# A nanobody against a DUF6894 domain from Georhizobium profundi

A glutamine in a loop of the target sat at the heart of this site, with the backbone of the nanobody's CDR3 hydrogen-bonded to it. Nearby lay a hydrophobic patch on the strands and a helix lined with acidic side chains. The target was a DUF6894 domain-containing protein from Georhizobium profundi, possibly just one domain of it. All structures and binding outcomes here are computational estimates, and none was measured.

Target sequence: MSIPMPRYFFDVIDAAGVHRDQEGQLFPTAQAADDEALIALLDIAREDMPKRRGGSLRIDVRNDQDNSIARKFLEVHQDVIEG

Starting nanobody: QVQLVESGGGLVQAGGSLTLSCVASGRTLSDYAMGWFRQAPGKEREFVAAINWSGGITNYADSVKGRFTISRDDAKNTVYLQMNSLKPEETAVYYCAARVGRSNYIGGFLFSYWGQGTQVTVSS

Modelled complex:
Amino acid sequence: MSIPMPRYFFDVIDAAGVHRDQEGQLFPTAQAADDEALIALLDIAREDMPKRRGGSLRIDVRNDQDNSIARKFLEVHQDVIEG
Amino acid sequence: QVQLVESGGGLVQAGGSLTLSCVASGRTLSDYAMGWFRQAPGKEREFVAAINWSGGITNYADSVKGRFTISRDDAKNTVYLQMNSLKPEETAVYYCAARVGRSNYIGGFLFSYWGQGTQVTVSS
């Protein structure tokens, strides 16, 4: 009987490129990993996006079979609004 | 911006113990996950240990479980790696690393800040 804790990997994609996750972490379910990916995305965005005045950030969640199972996006766009 | 400086490396006999320290400046570590990595000559950098922002969750490479302990002291803006029962194959440069956020994910994705490393040499 195998241990039911699969490993998940969070790749981060930003303006500098793709930062592939080599280590991963065990989660009891894909949903638990997906929930943590959202939190991680928002944490990174809070630190980085004010410095860049917006932009885009993505986390791709992969399982241990190298299949993408979820993708989290955050984009901030600015339109000039004339008064 | 976080700047990280490791210390505590040196020469130690096999079976011995050593404590590494990583002092941060520029920002407090209270919003950061912290990690230790190591790189032996001719090998790729490898994960050793990580600890989340609060200290409540830790993760260790299988090769060091039970022998190494990561801890943090946010009042001193410092992260520690206690290394016990050291083996010669653990000779490497040890790097402290930091990643922003309070996520409980402390695996190997994007650590954005890195120290310059401290040499650990374990003699037989």

Residues are numbered sequentially along each chain, without an antibody numbering scheme. Each design was made from the best one so far, the template, and compared with it. Swaps were always in the nanobody, and in CDR3 unless noted.

In the starting model, nanobody Asn104, Ile106 and Gly107 made the backbone bonds to the glutamine, Gln25. Between them, Tyr105 lay against the target's Phe10, Gln25 and Phe27 and hydrogen-bonded to its Asp21. The acidic helix presented Glu36, Asp43, Glu47 and Asp48.

## CDR3 between the loop and the helix

Ile106Leu left predicted binding about the same, and the template was kept. Leucine made the same backbone hydrogen bond to the target's Gln25 as isoleucine, as one might expect of a contact that does not use the side chain. Nanobody Phe109 lost its packing against the target's Phe10 and Val12, with no evident net cost.

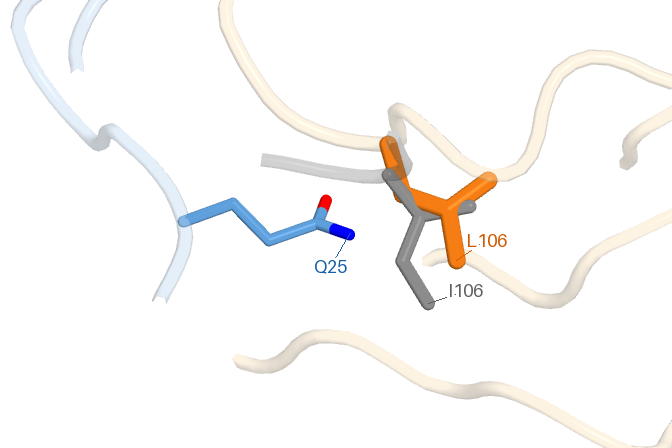
Ile106Leu beside the target's Gln25, with the old side chain in gray, the new one in orange and target residues in blue. Each close-up shows one of several predicted models, with close polar atoms joined by dashes; a bond that most other predictions lack is treated as absent in the text.

Val100Gly made the modelled interaction stronger and became the template. Valine had rested against the target's Glu47, whereas glycine only grazed Asp43 and Glu47. Elsewhere, nanobody Tyr105 gained a backbone hydrogen bond to the target's Glu36, and Leu110 came away from the target's His19. A hydrophobic side chain is a poor partner for a carboxylate, and removing it may also have let the loop settle differently.

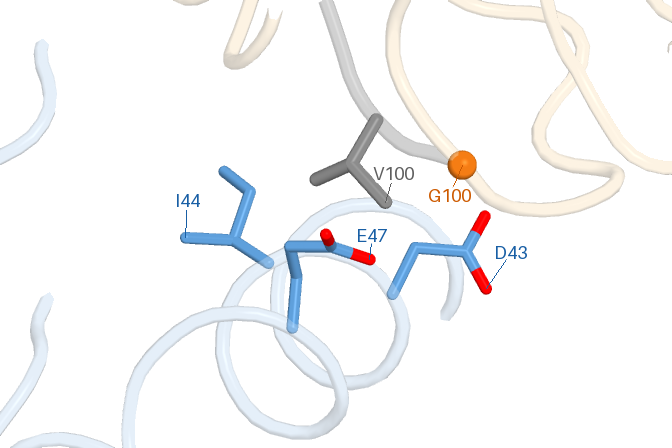
Val100Gly near the target's Asp43, Ile44 and Glu47.

Phe109Val, Leu110Ile and Ser112Arg, made together, were favored by the calculation, and all three were carried forward. In the template, Phe109 had packed against the target's His19; the smaller valine touched Val12, His19 and Asp21. Ile110 kept leucine's contact with the target's Ile44 but not the one with Val12. Ser112 had scarcely reached the target's Glu47 and Asp48, while arginine lay against Asp48 and formed a salt bridge with it. That pairing suited the acidic helix, although this design alone could not apportion the credit.

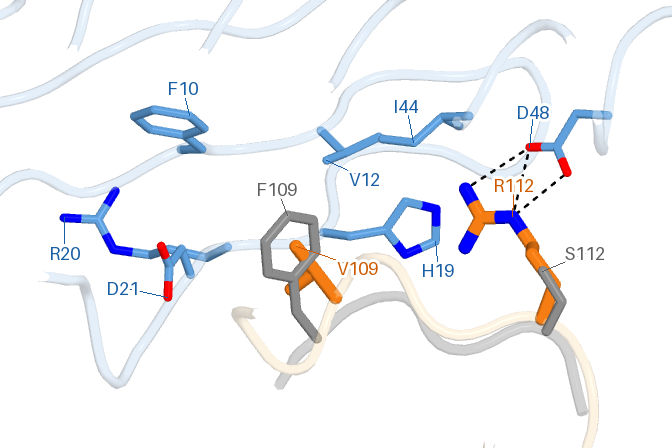
Phe109Val and Ser112Arg, with target residues including Val12, His19, Asp21 and Asp48.

## The Gln25 loop and its surroundings

Gly107Pro was expected to hurt binding. Glycine by now made only glancing contact with the target's Gln25, and proline packed against Glu23, Gly24 and Gln25. Despite that added contact, the salt bridge between nanobody Arg99 and the target's Asp43 was lost. Proline restricts the backbone, so it may have forced a shape that suited the rest of CDR3 less well.

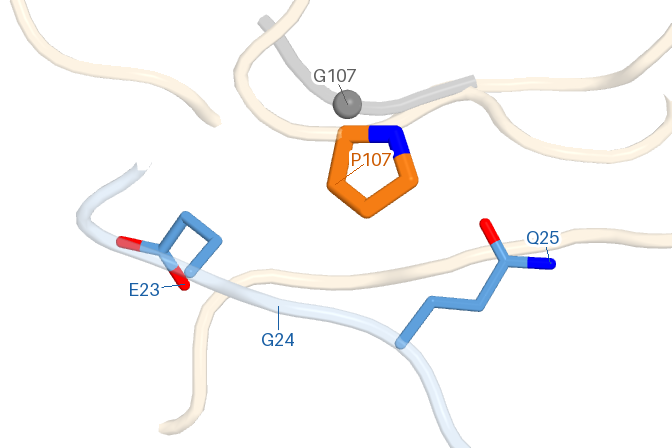
Gly107Pro against the target's Glu23, Gly24 and Gln25.

With Asn104Gln, predicted binding was weaker. Glutamine preserved the backbone hydrogen bonds to the target's Gln25 and Glu36 and added packing against Glu36, but nanobody Val109 lost touch with the target's Val12. The longer side chain may have nudged the loop, though the local contacts offered no clear explanation.

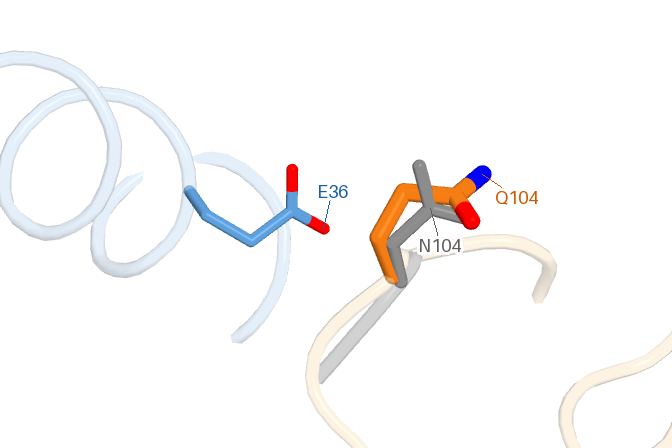
Asn104Gln next to the target's Glu36.

## The acidic helix and neighboring contacts

Arg99Glu was strongly disfavored by the calculation. Arginine had formed a salt bridge with the target's Asp43, and with glutamate the complex could no longer be modelled with confidence. The likely reason was electrostatic: the swap removed an attraction and set a negative charge before a row of carboxylates.

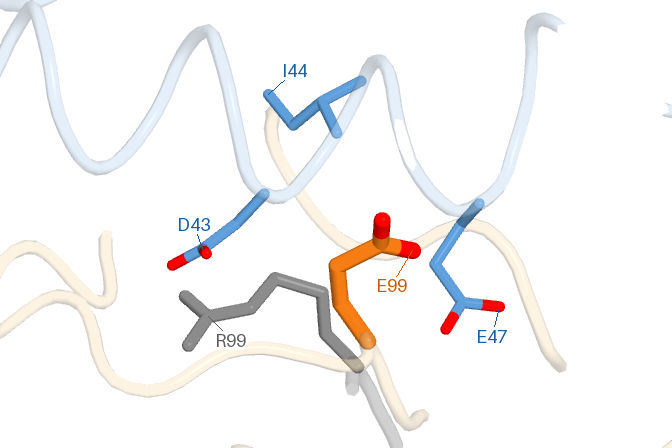
Arg99Glu with the target's Asp43, Ile44 and Glu47.

The Asn104Tyr design was expected to be a weaker binder. The backbone bonds to the target's Gln25 and Glu36 survived, and the ring added packing against Phe27 and Glu36. As with glutamine, a larger residue touched more of the target without a predicted benefit. Asparagine may simply have suited the local backbone shape better, but the contacts did not settle this.

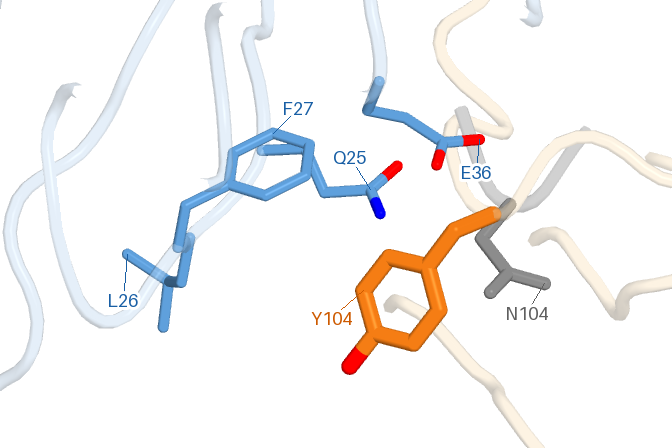
Asn104Tyr among the target's Gln25, Leu26, Phe27 and Glu36.

Arg112Ser, which restored the starting residue, weakened the modelled interaction. Arginine's packing and salt bridge with the target's Asp48 gave way to a serine that hardly reached Glu47 or Asp48, and nanobody Arg99 also lost its bridge to the target's Asp43. This reversal isolated one of the three earlier swaps and suggested that position 112 benefited from a side chain able to engage the acidic helix.

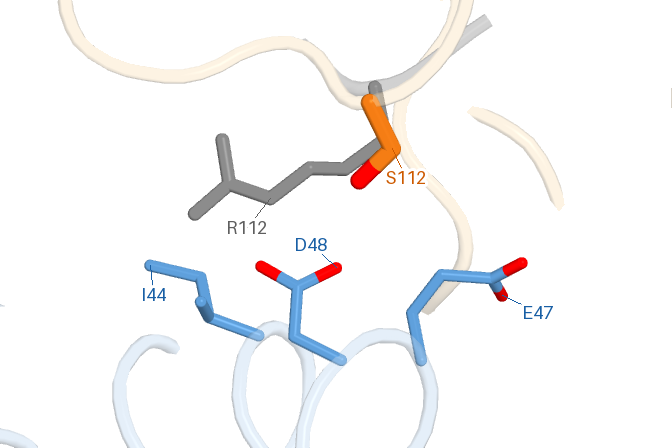
Arg112Ser near the target's Ile44, Glu47 and Asp48.

Combining Asn59Asp in CDR2 with Arg102Tyr and Ile106Ala made predicted binding much weaker. In the template, Asn59 had hydrogen-bonded to the backbone of the target's Gly24, while Arg102 and Ile106 had used their own backbones to bond to Asp43 and Gln25, respectively. The variant had no reliable docked arrangement. Adding an acid and removing a base could both have been unwelcome on this acidic surface, but no single swap could be blamed.

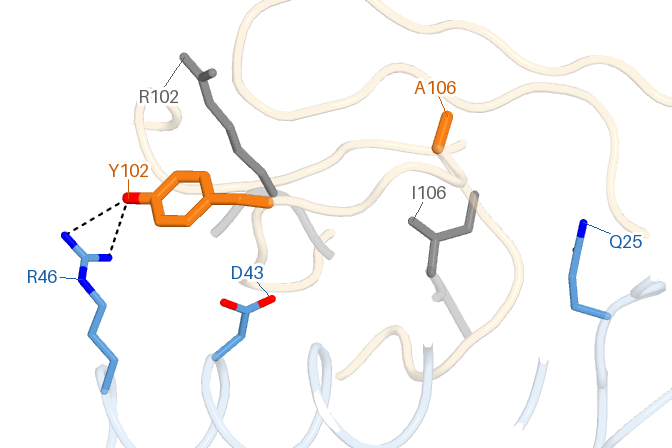
Arg102Tyr and Ile106Ala with the target's Gln25, Asp43 and Arg46.

Arg102Gly, Tyr105His and Ile106Thr together were expected to hurt binding badly. Again no trustworthy complex emerged. Besides the residues whose backbones bonded to the target's Asp43 and Gln25, this design replaced Tyr105, which had packed against the target's Phe10, Gln25 and Ala40, hydrogen-bonded to Asp21 and made a backbone bond to Glu36. The smaller histidine might not have spanned that space, although the other two swaps could also have been responsible.

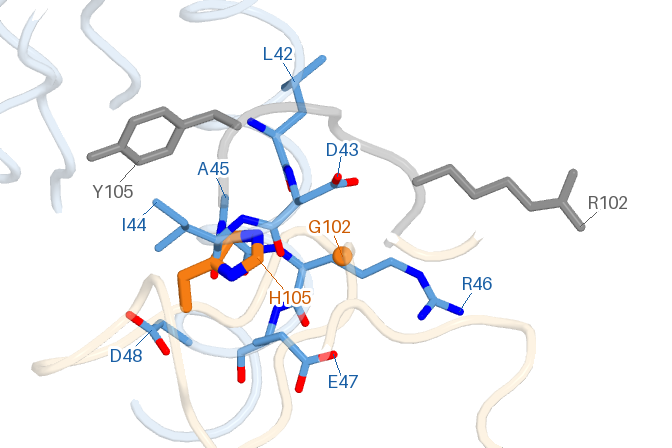
Tyr105His and Arg102Gly laid onto the template's pose, beside the target's Leu42 through Asp48.

The calculation disfavored the pairing of Arg99Thr and Ile106Val. Threonine found no consistent contact where arginine had bridged to the target's Asp43. Valine retained the backbone bond to the target's Gln25, and nanobody Ile110 slipped off the target's Ile44. The missing salt bridge was the more plausible cause, given the result with Arg99Glu, but the two swaps were not tested separately.

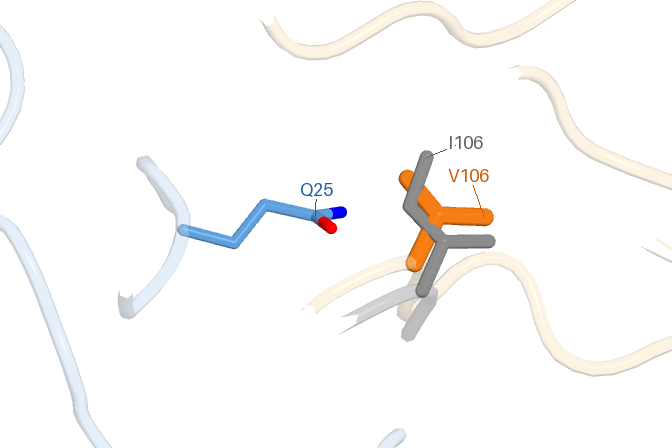
Ile106Val beside the target's Gln25.

## Along the helix from Glu36 to Asp48

Ser103Val made the modelled interaction far weaker. Serine had sat close against the target's Ile39 and Ala40, with a hydrogen bond to Glu36 and a backbone bond to Asp43. With valine, the nanobody could not be placed confidently. The swap removed a hydroxyl and added a branched side chain, which may have been too bulky so near the helix.

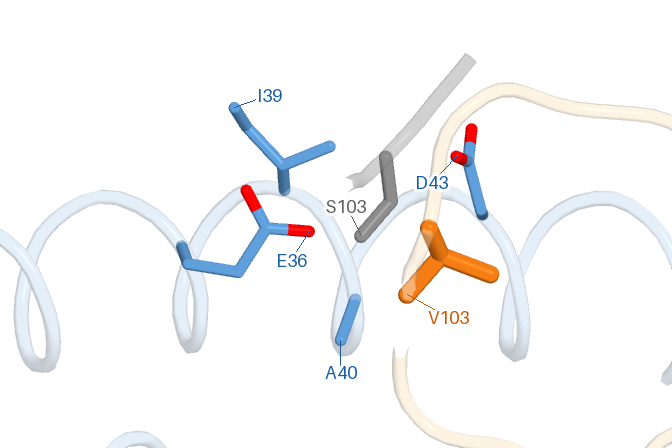
Ser103Val with the target's Glu36, Ile39, Ala40 and Asp43.

Predicted binding was weaker when Asn104Tyr was combined with Ile110Val. Tyrosine again kept the backbone bonds to the target's Gln25 and Glu36 and packed against Glu36, while valine touched the target's Ile44 as isoleucine had. Since Asn104Tyr had already been disfavored alone, this said little about valine at 110.

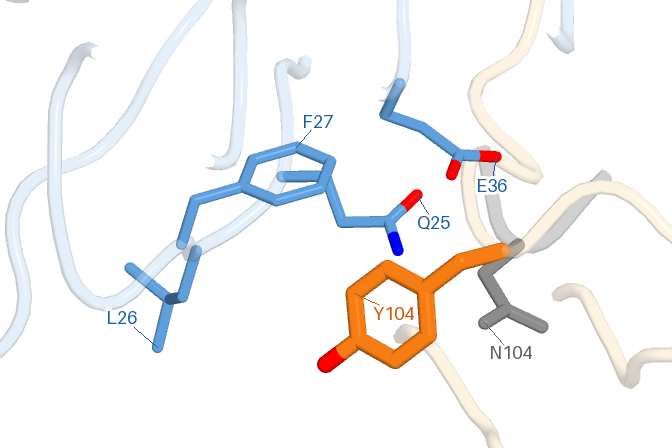
Asn104Tyr with the target's Gln25, Leu26, Phe27 and Glu36.

Arg99Asp was expected to give a much weaker binder. The salt bridge to the target's Asp43 was no longer possible, and no dependable pose was found. Both acids had now fared very poorly at this position, consistent with charge repulsion whatever the side chain's length.

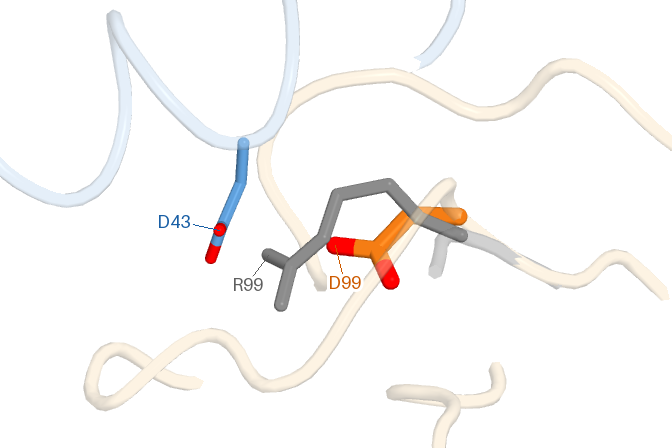
Arg99Asp laid onto the template's pose, near the target's Asp43.

Ser103Ala with Tyr113His strengthened predicted binding, and this design became the template. Alanine gave up serine's hydrogen bond to the target's Glu36 but kept the packing against Ile39 and Ala40 and the backbone bond to Asp43. Histidine, like tyrosine, both packed against and hydrogen-bonded to the target's Glu47. Nanobody Arg99 and Tyr105 gained packing against the target's Asp43 and Glu36, respectively. Neither swap could be credited alone, but the hydroxyl at 103 appeared dispensable, which pointed to bulk as valine's problem.

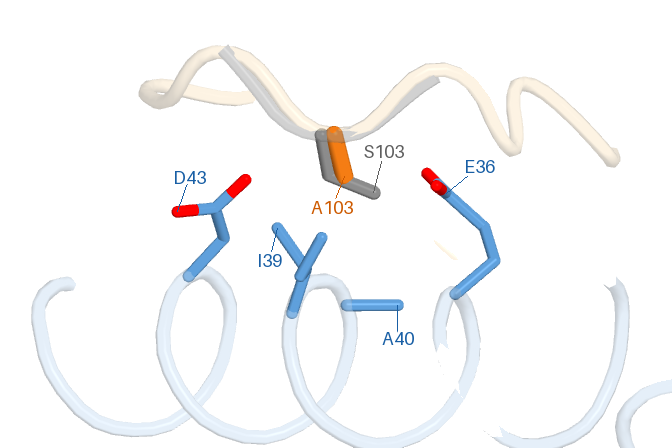
Ser103Ala against the target's Glu36, Ile39, Ala40 and Asp43.

Arg112Asn was expected to help and was carried forward. Asparagine traded arginine's packing and salt bridge with the target's Asp48 for a hydrogen bond to Glu47. Meanwhile, nanobody Arg99 left the target's Asp43, packed against Ile44 and formed salt bridges with Glu47 and Asp48. Nanobody Gly100 lost a backbone bond to Glu47. Position 112 therefore did not seem to need a charge: asparagine still engaged the helix, as serine had scarcely done, and perhaps left room for Arg99 to take over Asp48.

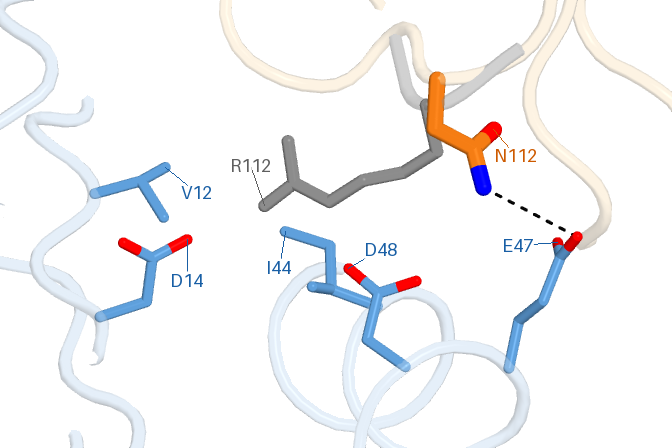
Arg112Asn with the target's Val12, Asp14, Ile44, Glu47 and Asp48.

## The whole interface

The Arg112Asn design was the best overall, carrying Val100Gly, Ser103Ala, Phe109Val, Leu110Ile, Ser112Asn and Tyr113His relative to the start. Its predicted binding was much stronger than that of the starting nanobody, although the modelled interface was only moderately certain.

Final nanobody: QVQLVESGGGLVQAGGSLTLSCVASGRTLSDYAMGWFRQAPGKEREFVAAINWSGGITNYADSVKGRFTISRDDAKNTVYLQMNSLKPEETAVYYCAARGGRANYIGGVIFNHWGQGTQVTVSS

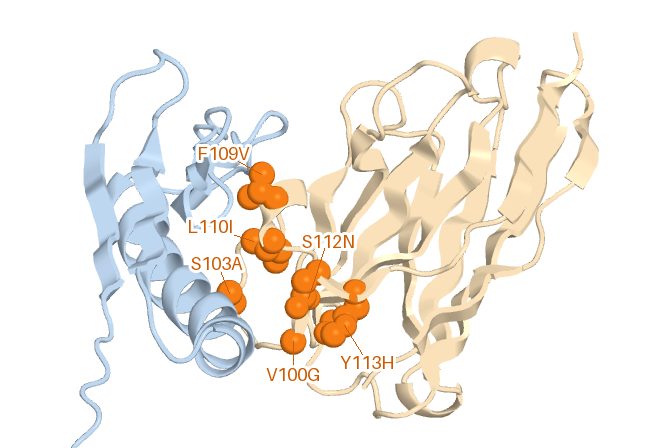
The final complex, with the target in pale blue, the nanobody in pale orange and side chains that differ from the start as orange spheres.

Outside CDR3, nanobody Phe47 rested against the target's Glu23, and Asn59 bonded to the backbone of its Gly24. Nanobody Asp62 formed a salt bridge with the target's Arg7, with the like-charged nanobody Lys65 close by.

Against this target, the predictions favored a CDR3 that met the acidic helix with arginine at 99 and hydrogen-bonding partners for Glu47, such as Asn112 and His113. They favored small residues near the helix, with glycine at 100 and alanine at 103. The best designs kept backbone bonds from positions 102 to 106 to the target's Asp43, Glu36 and Gln25, and kept Tyr105 lying across the target's Phe10 and Gln25, though Arg102 and Tyr105 were never changed alone. Modest hydrophobic side chains were accommodated at 109 and 110, and leucine served as well as isoleucine at 106. The calculations argued most strongly against an acid at 99 or valine at 103, and also against enlarging Asn104, placing proline at 107 or leaving serine at 112.